Scientist: The target is a PemK family transcriptional regulator from Paenibacillus, with this sequence: MAVAVERVTREVKKMDVWIANLGETNGVKTNIQKGQRPVIVMSNNIGNKYSPVVMVVPLSAQTQKGNLPTHVLLDKDKCGFDRHSVALFEQMRVLDKKDLACKVASIPHEYESSLNSTYKVVAGIN

The starting minibinder is: MSDEELLSITFDLGGQTYNVKEVFERLKDYKKASKKAAQYAQAMHILNLLGMSDDPEDQKAYKALVKLIEKYAAEQEKKS

Structure prediction before any mutation:
Amino acid sequence: MAVAVERVTREVKKMDVWIANLGETNGVKTNIQKGQRPVIVMSNNIGNKYSPVVMVVPLSAQTQKGNLPTHVLLDKDKCGFDRHSVALFEQMRVLDKKDLACKVASIPHEYESSLNSTYKVVAGIN
Amino acid sequence: MSDEELLSITFDLGGQTYNVKEVFERLKDYKKASKKAAQYAQAMHILNLLGMSDDPEDQKAYKALVKLIEKYAAEQEKKS
Repeated sequence: MAVAVERVTREVKKMDVWIANLGETNGVKTNIQKGQRPVIVMSNNIGNKYSPVVMVVPLSAQTQKGNLPTHVLLDKDKCGFDRHSVALFEQMRVLDKKDLACKVASIPHEYESSLNSTYKVVAGIN
Repeated sequence: MSDEELLSITFDLGGQTYNVKEVFERLKDYKKASKKAAQYAQAMHILNLLGMSDDPEDQKAYKALVKLIEKYAAEQEKKS
């Protein structure tokens, strides 16, 4: 008898950065983002452990657009990125864990307060 | 504390009063469900906000939810 009780558990933690499969790929030359984008996991680790879904915030290298109260600038050298990035909390969404492709970084703890504060702005609960 | 006592804990968040029972019931369905997606997302937000709070009452509610979730997950593991 094959034992099928083992749950496939991905080790997904809050403030990890994953490459995620997001939506439709556009092949037009306009530089519209492809389906794979880096995201920050913002759901807490109890949910991350037991839920098939996580709450994620996409990152963009277009930091010149980082003026909204829902944006958090992420320094490339502190975060281990190739480029300075901005977390776009207004685009926060629930994502199935199967759409997380690979972990590429963890955000340093110095950003936690700003990430949490911005989360609270978008969640509409204060 | 008994499960009944944990489920009866109340807390305030964003000007609204919640109890642990209602949040826990919404979280028990971890699968995406079109009819309940909004209620599930709101419960995820509540859990997240409680976990990041420095308020002792919020942390009490958070710990109750964690205990209930872990017990439920263990019970689901026995059913498989």

Colleague: All structures and effects here are computed predictions, and no binding has been measured.

Scientist: With binder Leu49 to Pro and Ala73 to Met, does the mutant hold on as well as before?

Colleague: No, it is predicted to hold less well. Leu49 lies against target Tyr119, Lys120 and Ile125, and Ala73 against target Tyr50, but the mutant cannot be placed reliably. Proline probably disrupts binder helix 3, though either mutation could contribute.

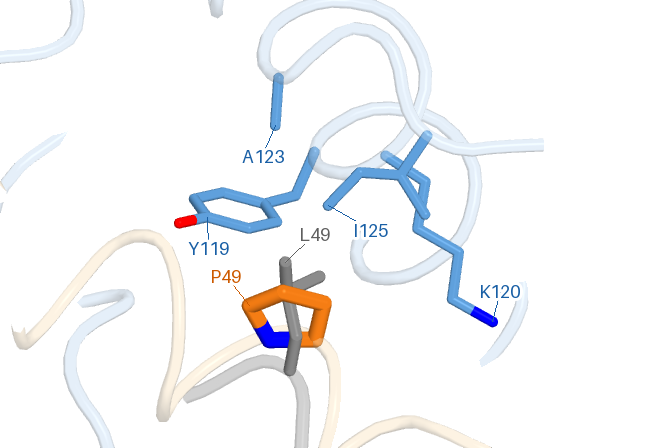
Binder Leu49 to Pro near target Tyr119, Lys120 and Ile125, with the old side chain gray, the new orange and target residues blue. The close-ups each come from a single predicted structure, whose polar contacts are dashed; some don't hold up in repeat predictions, and the text doesn't count them.

Scientist: Would Leu13 to Pro with Lys32 to Glu bind better or worse than the parent sequence?

Colleague: Far worse, by prediction, with no dependable binding arrangement. Leu13 touches target Ile125, while Lys32 has no consistent partner. Proline may distort the binder strand carrying position 13, but the charge reversal could matter too.

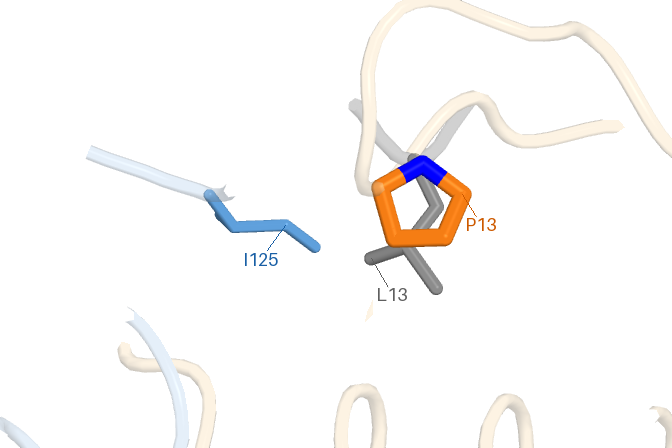
Binder Leu13 to Pro beside target Ile125.

Scientist: Does Asn48 to Leu strengthen the binder's hold?

Colleague: No, predicted binding gets much weaker. From helix 3, Asn48 touches target Ser43 and hydrogen-bonds to the target's Tyr119 and Asn44 backbone. Leucine's side chain is similar in size but cannot make those bonds, which may explain why the mutant has no clear placement.

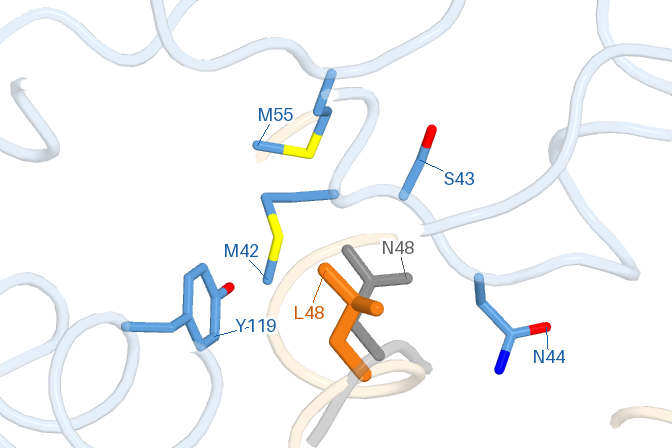
Binder Asn48 to Leu among target Ser43, Asn44 and Tyr119.

Scientist: I only have budget for mutants that improve binding. Does Tyr30 to His qualify?

Colleague: It doesn't; predicted binding goes down. From a binder loop, Tyr30 covers target Tyr50, Ser51 and Pro52. Histidine keeps only Pro52, perhaps because its ring is smaller. Binder Leu13 also loses target Ile125.

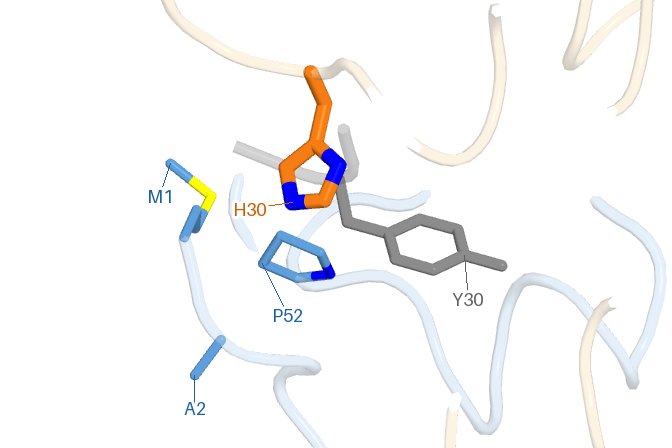
Binder Tyr30 to His near target Pro52, with the old binder overlaid on the new pose.

Scientist: Should I worry about His45 to Phe with Leu47 to Thr?

Colleague: Yes, binding is predicted to worsen sharply. In helix 3, His45 touches target Met55 and hydrogen-bonds to target Tyr119, while Leu47 meets target Asn44. Phenylalanine cannot supply that bond, and threonine suits helices less well. With the mutant's placement uncertain, both remain possible causes.

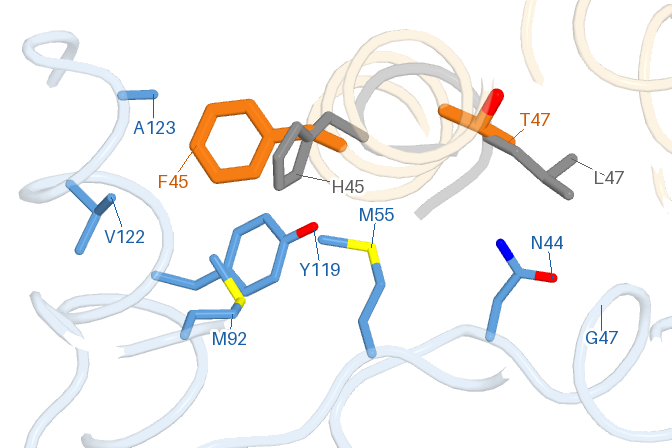
Binder His45 to Phe and Leu47 to Thr near target Asn44, Met55 and Tyr119.

Scientist: Does Lys31 to Pro sacrifice binding strength?

Colleague: No, predicted strength improves greatly, and this becomes the parent sequence. Lys31 only grazes target Pro52, and proline has no lasting contact. Elsewhere, binder Tyr30 gains target Val53 and binder Met44 gains target Val53 and Val94, although binder Leu13 loses target Ile125. Proline may stiffen its loop in a shape that seats these other residues better.

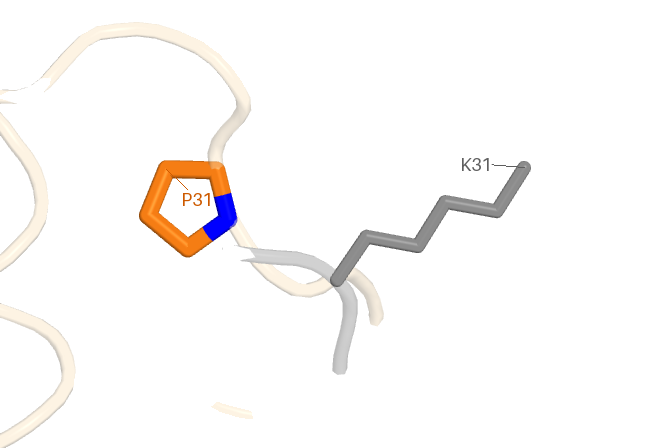
Binder Lys31 to Pro, with the old binder overlaid on the new pose and no target residue near enough to show.

Scientist: With Leu47 to Phe and Tyr62 to Phe, does the binder still hold on as well?

Colleague: Yes, and even better in the prediction, so both join the parent sequence. Phe47 keeps target Asn44 and adds target Ile46. In helix 4, Phe62 rests on Asn44, which tyrosine only brushed. Binder Leu13 regains target Ile125, while binder Ile69 loses Ile46. Nonpolar rings may cover this patch better, though neither mutation can be credited alone.

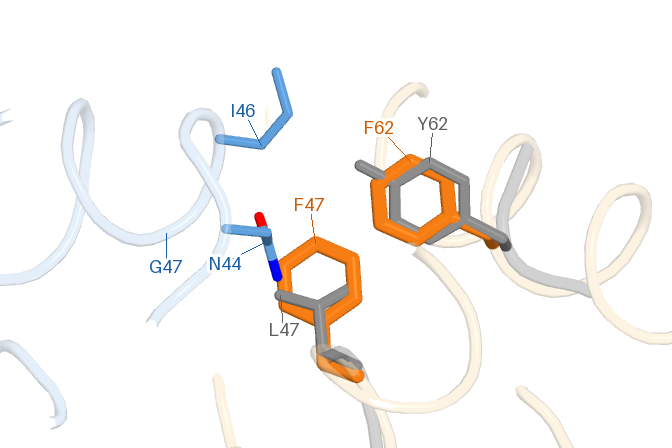
Binder Leu47 to Phe and Tyr62 to Phe beside target Asn44, Ile46 and Gly47.

Scientist: Would Phe47 to Trp with Ile69 to Met bind better or worse?

Colleague: Worse than the parent sequence, as modelled. Tryptophan keeps target Asn44 and Ile46 and adds Gly47, but Met69 loses isoleucine's contact with target Tyr50. That loss may outweigh the gain, or the larger ring may fit awkwardly.

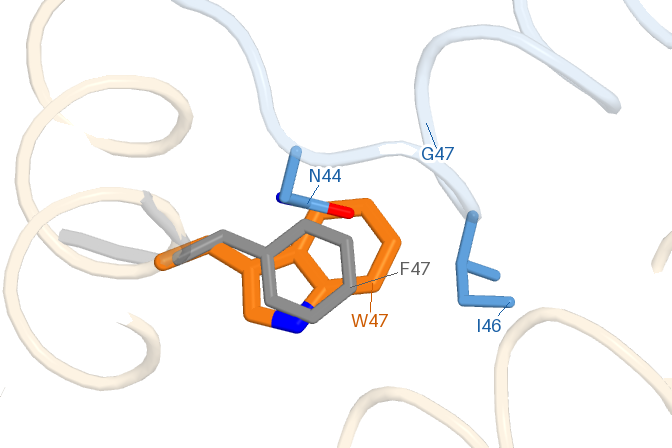
Binder Phe47 to Trp beside target Asn44, Ile46 and Gly47.

Scientist: Does Asn48 to Thr with Ala73 to Ile strengthen the hold?

Colleague: No, computed binding is much weaker, and no trustworthy complex emerges. Threonine is probably too short to reproduce Asn48's hydrogen bonds with target Asn44 and Tyr119. Isoleucine may also crowd target Tyr50, where the small Ala73 fits.

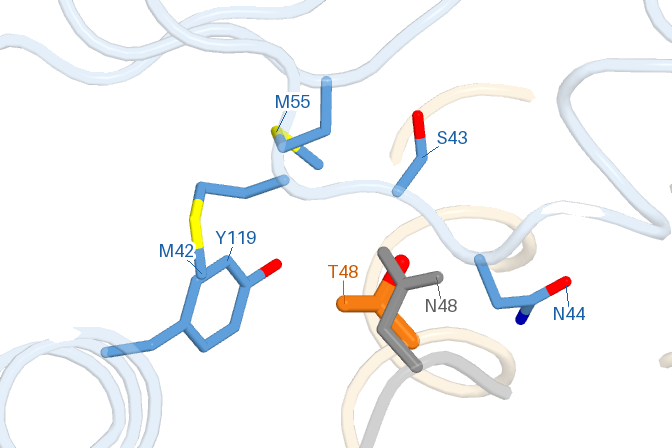
Binder Asn48 to Thr among target Ser43, Asn44 and Tyr119.

Scientist: Does Leu13 to Ala with Ile69 to Tyr earn a place in my budget?

Colleague: It doesn't; predicted binding falls steeply. Ala13 only skims target Ile125, which leucine covered, while Tyr69 keeps the contact with target Tyr50. Lost nonpolar surface or the added bulk could be responsible.

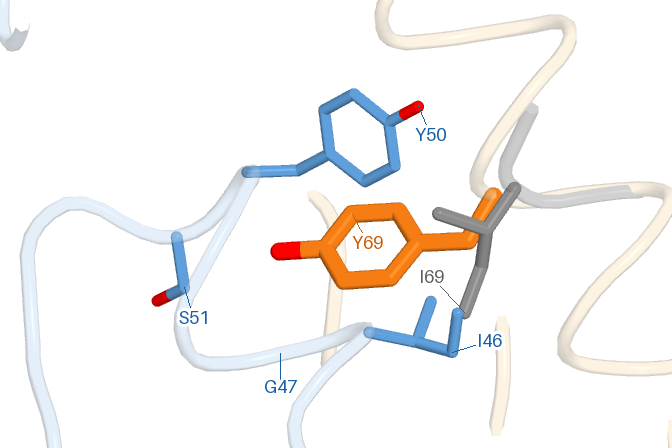
Binder Ile69 to Tyr near target Ile46 and Tyr50.

Scientist: Is there reason to worry about His45 to Asn with Met52 to Gln?

Colleague: Yes, binding is expected to worsen greatly. Asn45 still hydrogen-bonds to target Tyr119 and adds target Ala123, but loses target Met55 and Met92. Gln52 bonds to the backbone of target Asn116, yet gives up methionine's packing against target Tyr119 and Lys120. Hydrogen bonds apparently cannot replace the packing here.

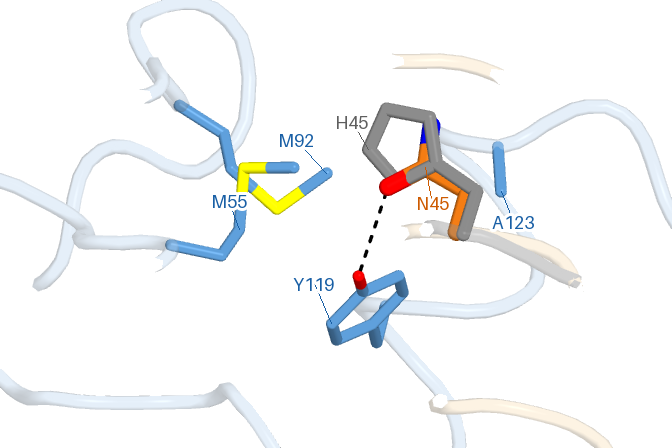
Binder His45 to Asn among target Met55, Met92, Tyr119 and Ala123.

Scientist: Does Ala41 to Thr with Leu49 to Lys cost binding strength?

Colleague: Yes, a great deal of predicted strength, and the binder's position becomes uncertain. Ala41 only grazes target Met55 and Val94, whereas Leu49 nestles among target Tyr119, Lys120 and Ile125. Lysine would put a charge in that largely nonpolar spot, beside another lysine. That is a plausible cause, though threonine may contribute.

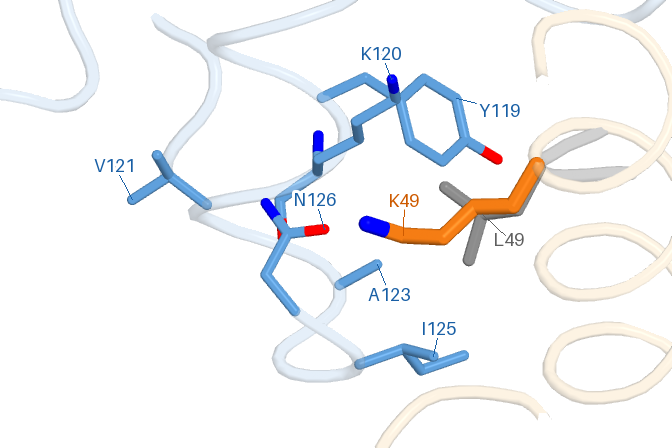
Binder Leu49 to Lys near target Tyr119, Lys120 and Ile125, with the mutant overlaid on the earlier pose.

Scientist: With Gly14 to Asp and Val66 to Gly, does the mutant hold on as well as before?

Colleague: No, its predicted hold is weaker. In its loop, Asp14 only brushes target Gly124, Ile125 and Asn126. Gly66 loses most of valine's contact with target Ile46, although binder Phe62 now reaches that residue. Glycine may also loosen helix 4.

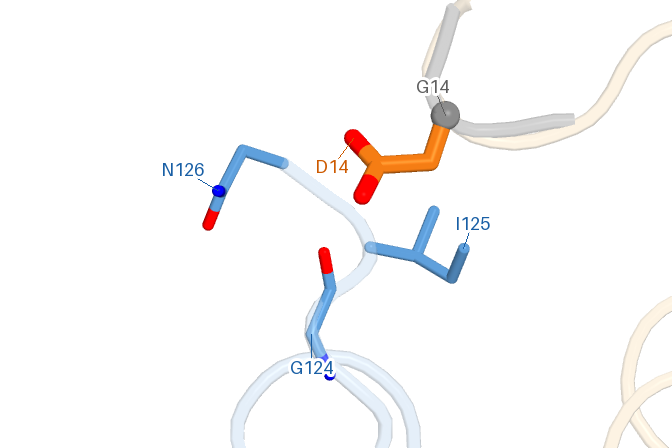
Binder Gly14 to Asp near target Gly124, Ile125 and Asn126.

Scientist: Would Tyr30 to Met bind better or worse than the parent sequence?

Colleague: Far worse, according to the prediction. Tyr30 rests on target Pro52 and Val53, while methionine hardly reaches Pro52. Together with the histidine mutant, this suggests the site needs a broad ring, which neither a smaller ring nor a flexible chain replaces.

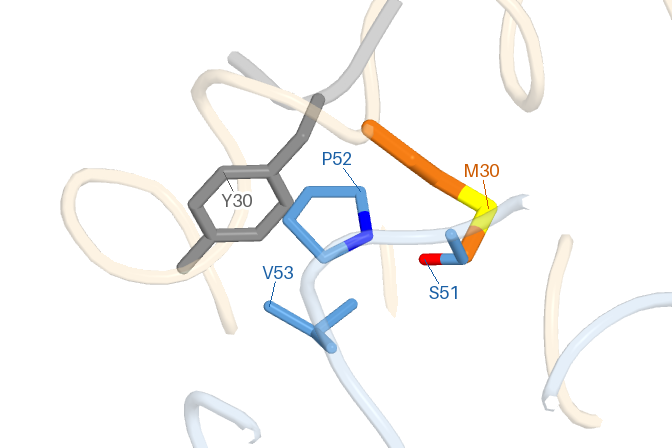
Binder Tyr30 to Met beside target Ser51, Pro52 and Val53.

Scientist: Does Met44 to Lys strengthen binding?

Colleague: No, modelled binding gets much weaker. From helix 3, Met44 lies across the target's strand residues Val53, Val54, Met55 and Val94. Lysine makes only glancing contacts, probably because burying its charge against this hydrophobic surface is costly.

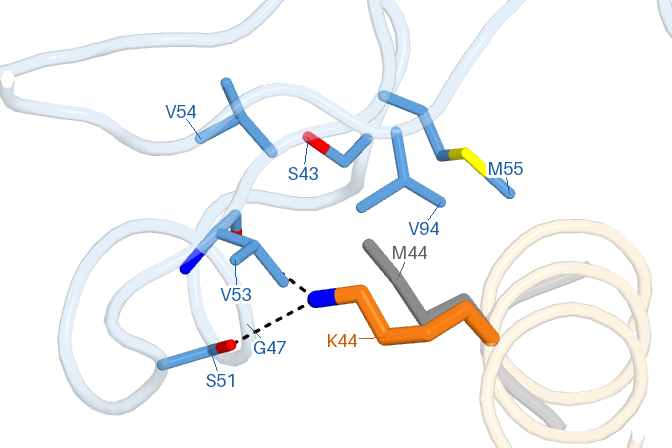
Binder Met44 to Lys near target Val53, Val54, Met55 and Val94.

Scientist: Does Lys36 to Asp with Ala41 to Ile qualify for my budget?

Colleague: It qualifies; predicted binding goes up, and both enter the parent sequence. Ile41 sits against target Val94, which alanine scarcely reached, although binder His45 loses target Met92. Position 36, also in helix 3, has no regular contact before or after. Filling space beside Val94 is a plausible reason, but the two effects cannot be separated.

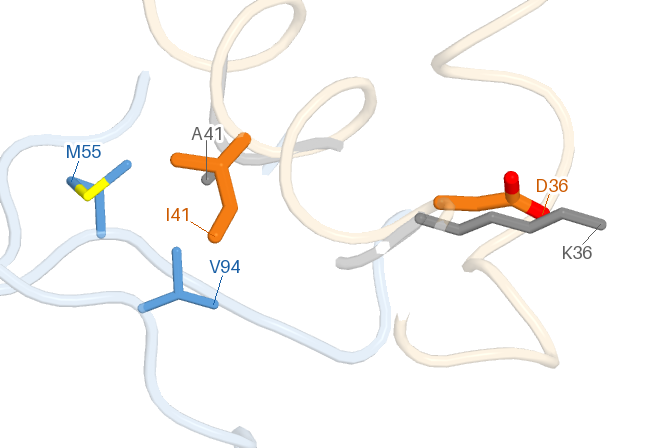
Binder Ala41 to Ile and Lys36 to Asp, with target Met55 and Val94.

Scientist: Should Leu13 to Trp with Phe47 to Leu worry me?

Colleague: Yes, binding is predicted to worsen. Trp13 trades target Ile125 for target Gly124 and Asn126. Leu47 still meets target Asn44 and Ile46, and binder Ile69 and Glu70 gain Ile46. The contacts alone don't clearly explain the decline.

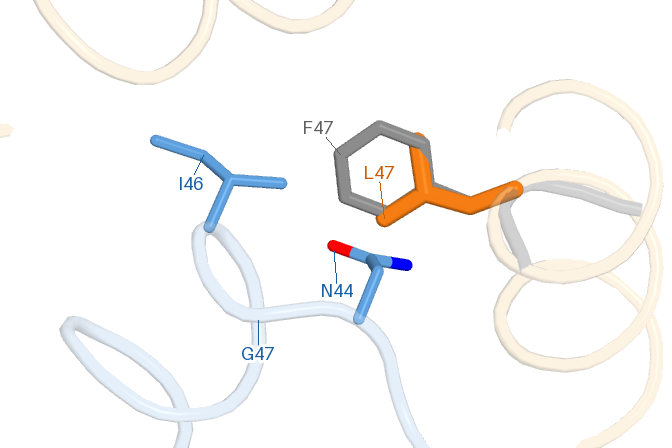
Binder Phe47 to Leu beside target Asn44, Ile46 and Gly47.

Scientist: Does Asn48 to Glu sacrifice strength?

Colleague: Yes, predicted strength drops sharply. Glutamate keeps the hydrogen bonds to target Asn44 but loses the one to target Tyr119. Binder Met44 also loses target Val54, and binder Phe62 loses Asn44. A longer, charged side chain seems to fit poorly where asparagine bridges both partners.

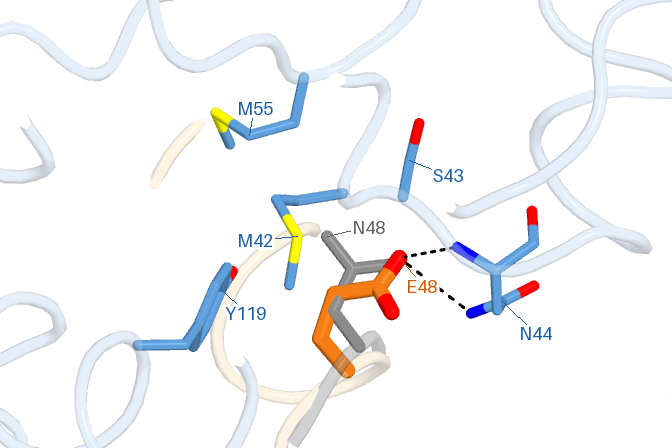
Binder Asn48 to Glu among target Ser43, Asn44 and Tyr119.

Scientist: With His45 to Ile and Val66 to Tyr, does the binder hold on as well?

Colleague: No, it is predicted to hold far less well, with no reliable placement. Isoleucine cannot make His45's hydrogen bond to target Tyr119, and tyrosine may be too large where Val66 meets target Ile46. Either could be responsible.

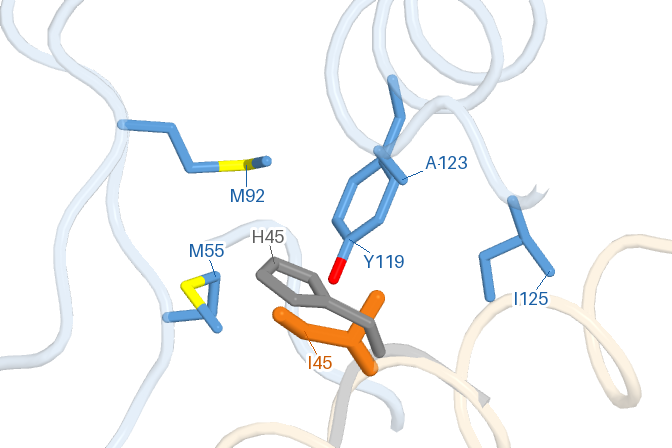
Binder His45 to Ile near target Met55 and Tyr119, with the mutant overlaid on the earlier pose.

Scientist: Which design is best overall?

Colleague: The one carrying Lys31 to Pro, Lys36 to Asp, Ala41 to Ile, Leu47 to Phe and Tyr62 to Phe. It is predicted to bind far better than the start, with a confidently modelled interface. Its sequence is: MSDEELLSITFDLGGQTYNVKEVFERLKDYPKASKDAAQYIQAMHIFNLLGMSDDPEDQKAFKALVKLIEKYAAEQEKKS

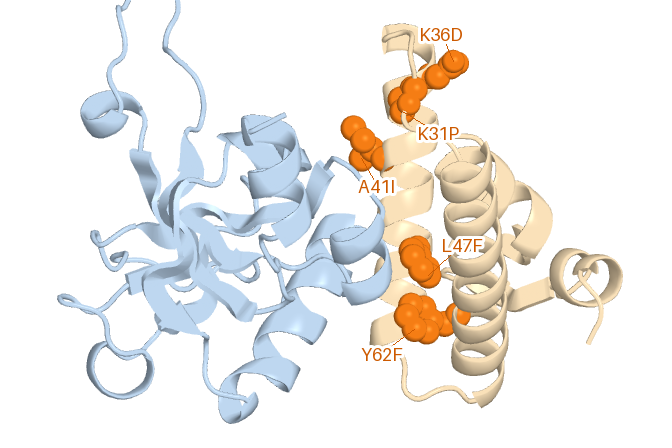
The final complex, with the target pale blue, the binder pale orange and side chains that differ from the start as orange spheres.

Scientist: What does this target want from a binder?

Colleague: The predictions favor a helix 3 that surrounds precise hydrogen bonds with nonpolar packing. Binder Asn48 bridges target Asn44 and Tyr119, and binder His45 bonds to Tyr119 while touching target Met55. Around them, hydrophobic Ile41 and Met44 cover the target's strands, and Leu49 and Met52 cover the target helix at Tyr119 and Lys120.

At the edges, they favor binder Tyr30 against target Pro52 and Val53, with Pro31 beside it. They also favor the binder pair Phe47 and Phe62 around target Asn44, and keeping binder Leu13, Val66 and Ile69 against target Ile125, Ile46 and Tyr50, respectively.

They argue against replacing binder Asn48, putting a charge at 44 or giving up the broad ring at 30. Less certainly, since those mutations come in pairs, they disfavor proline at 13 or 49, lysine at 49, and trading packing for polar contacts at 45 and 52.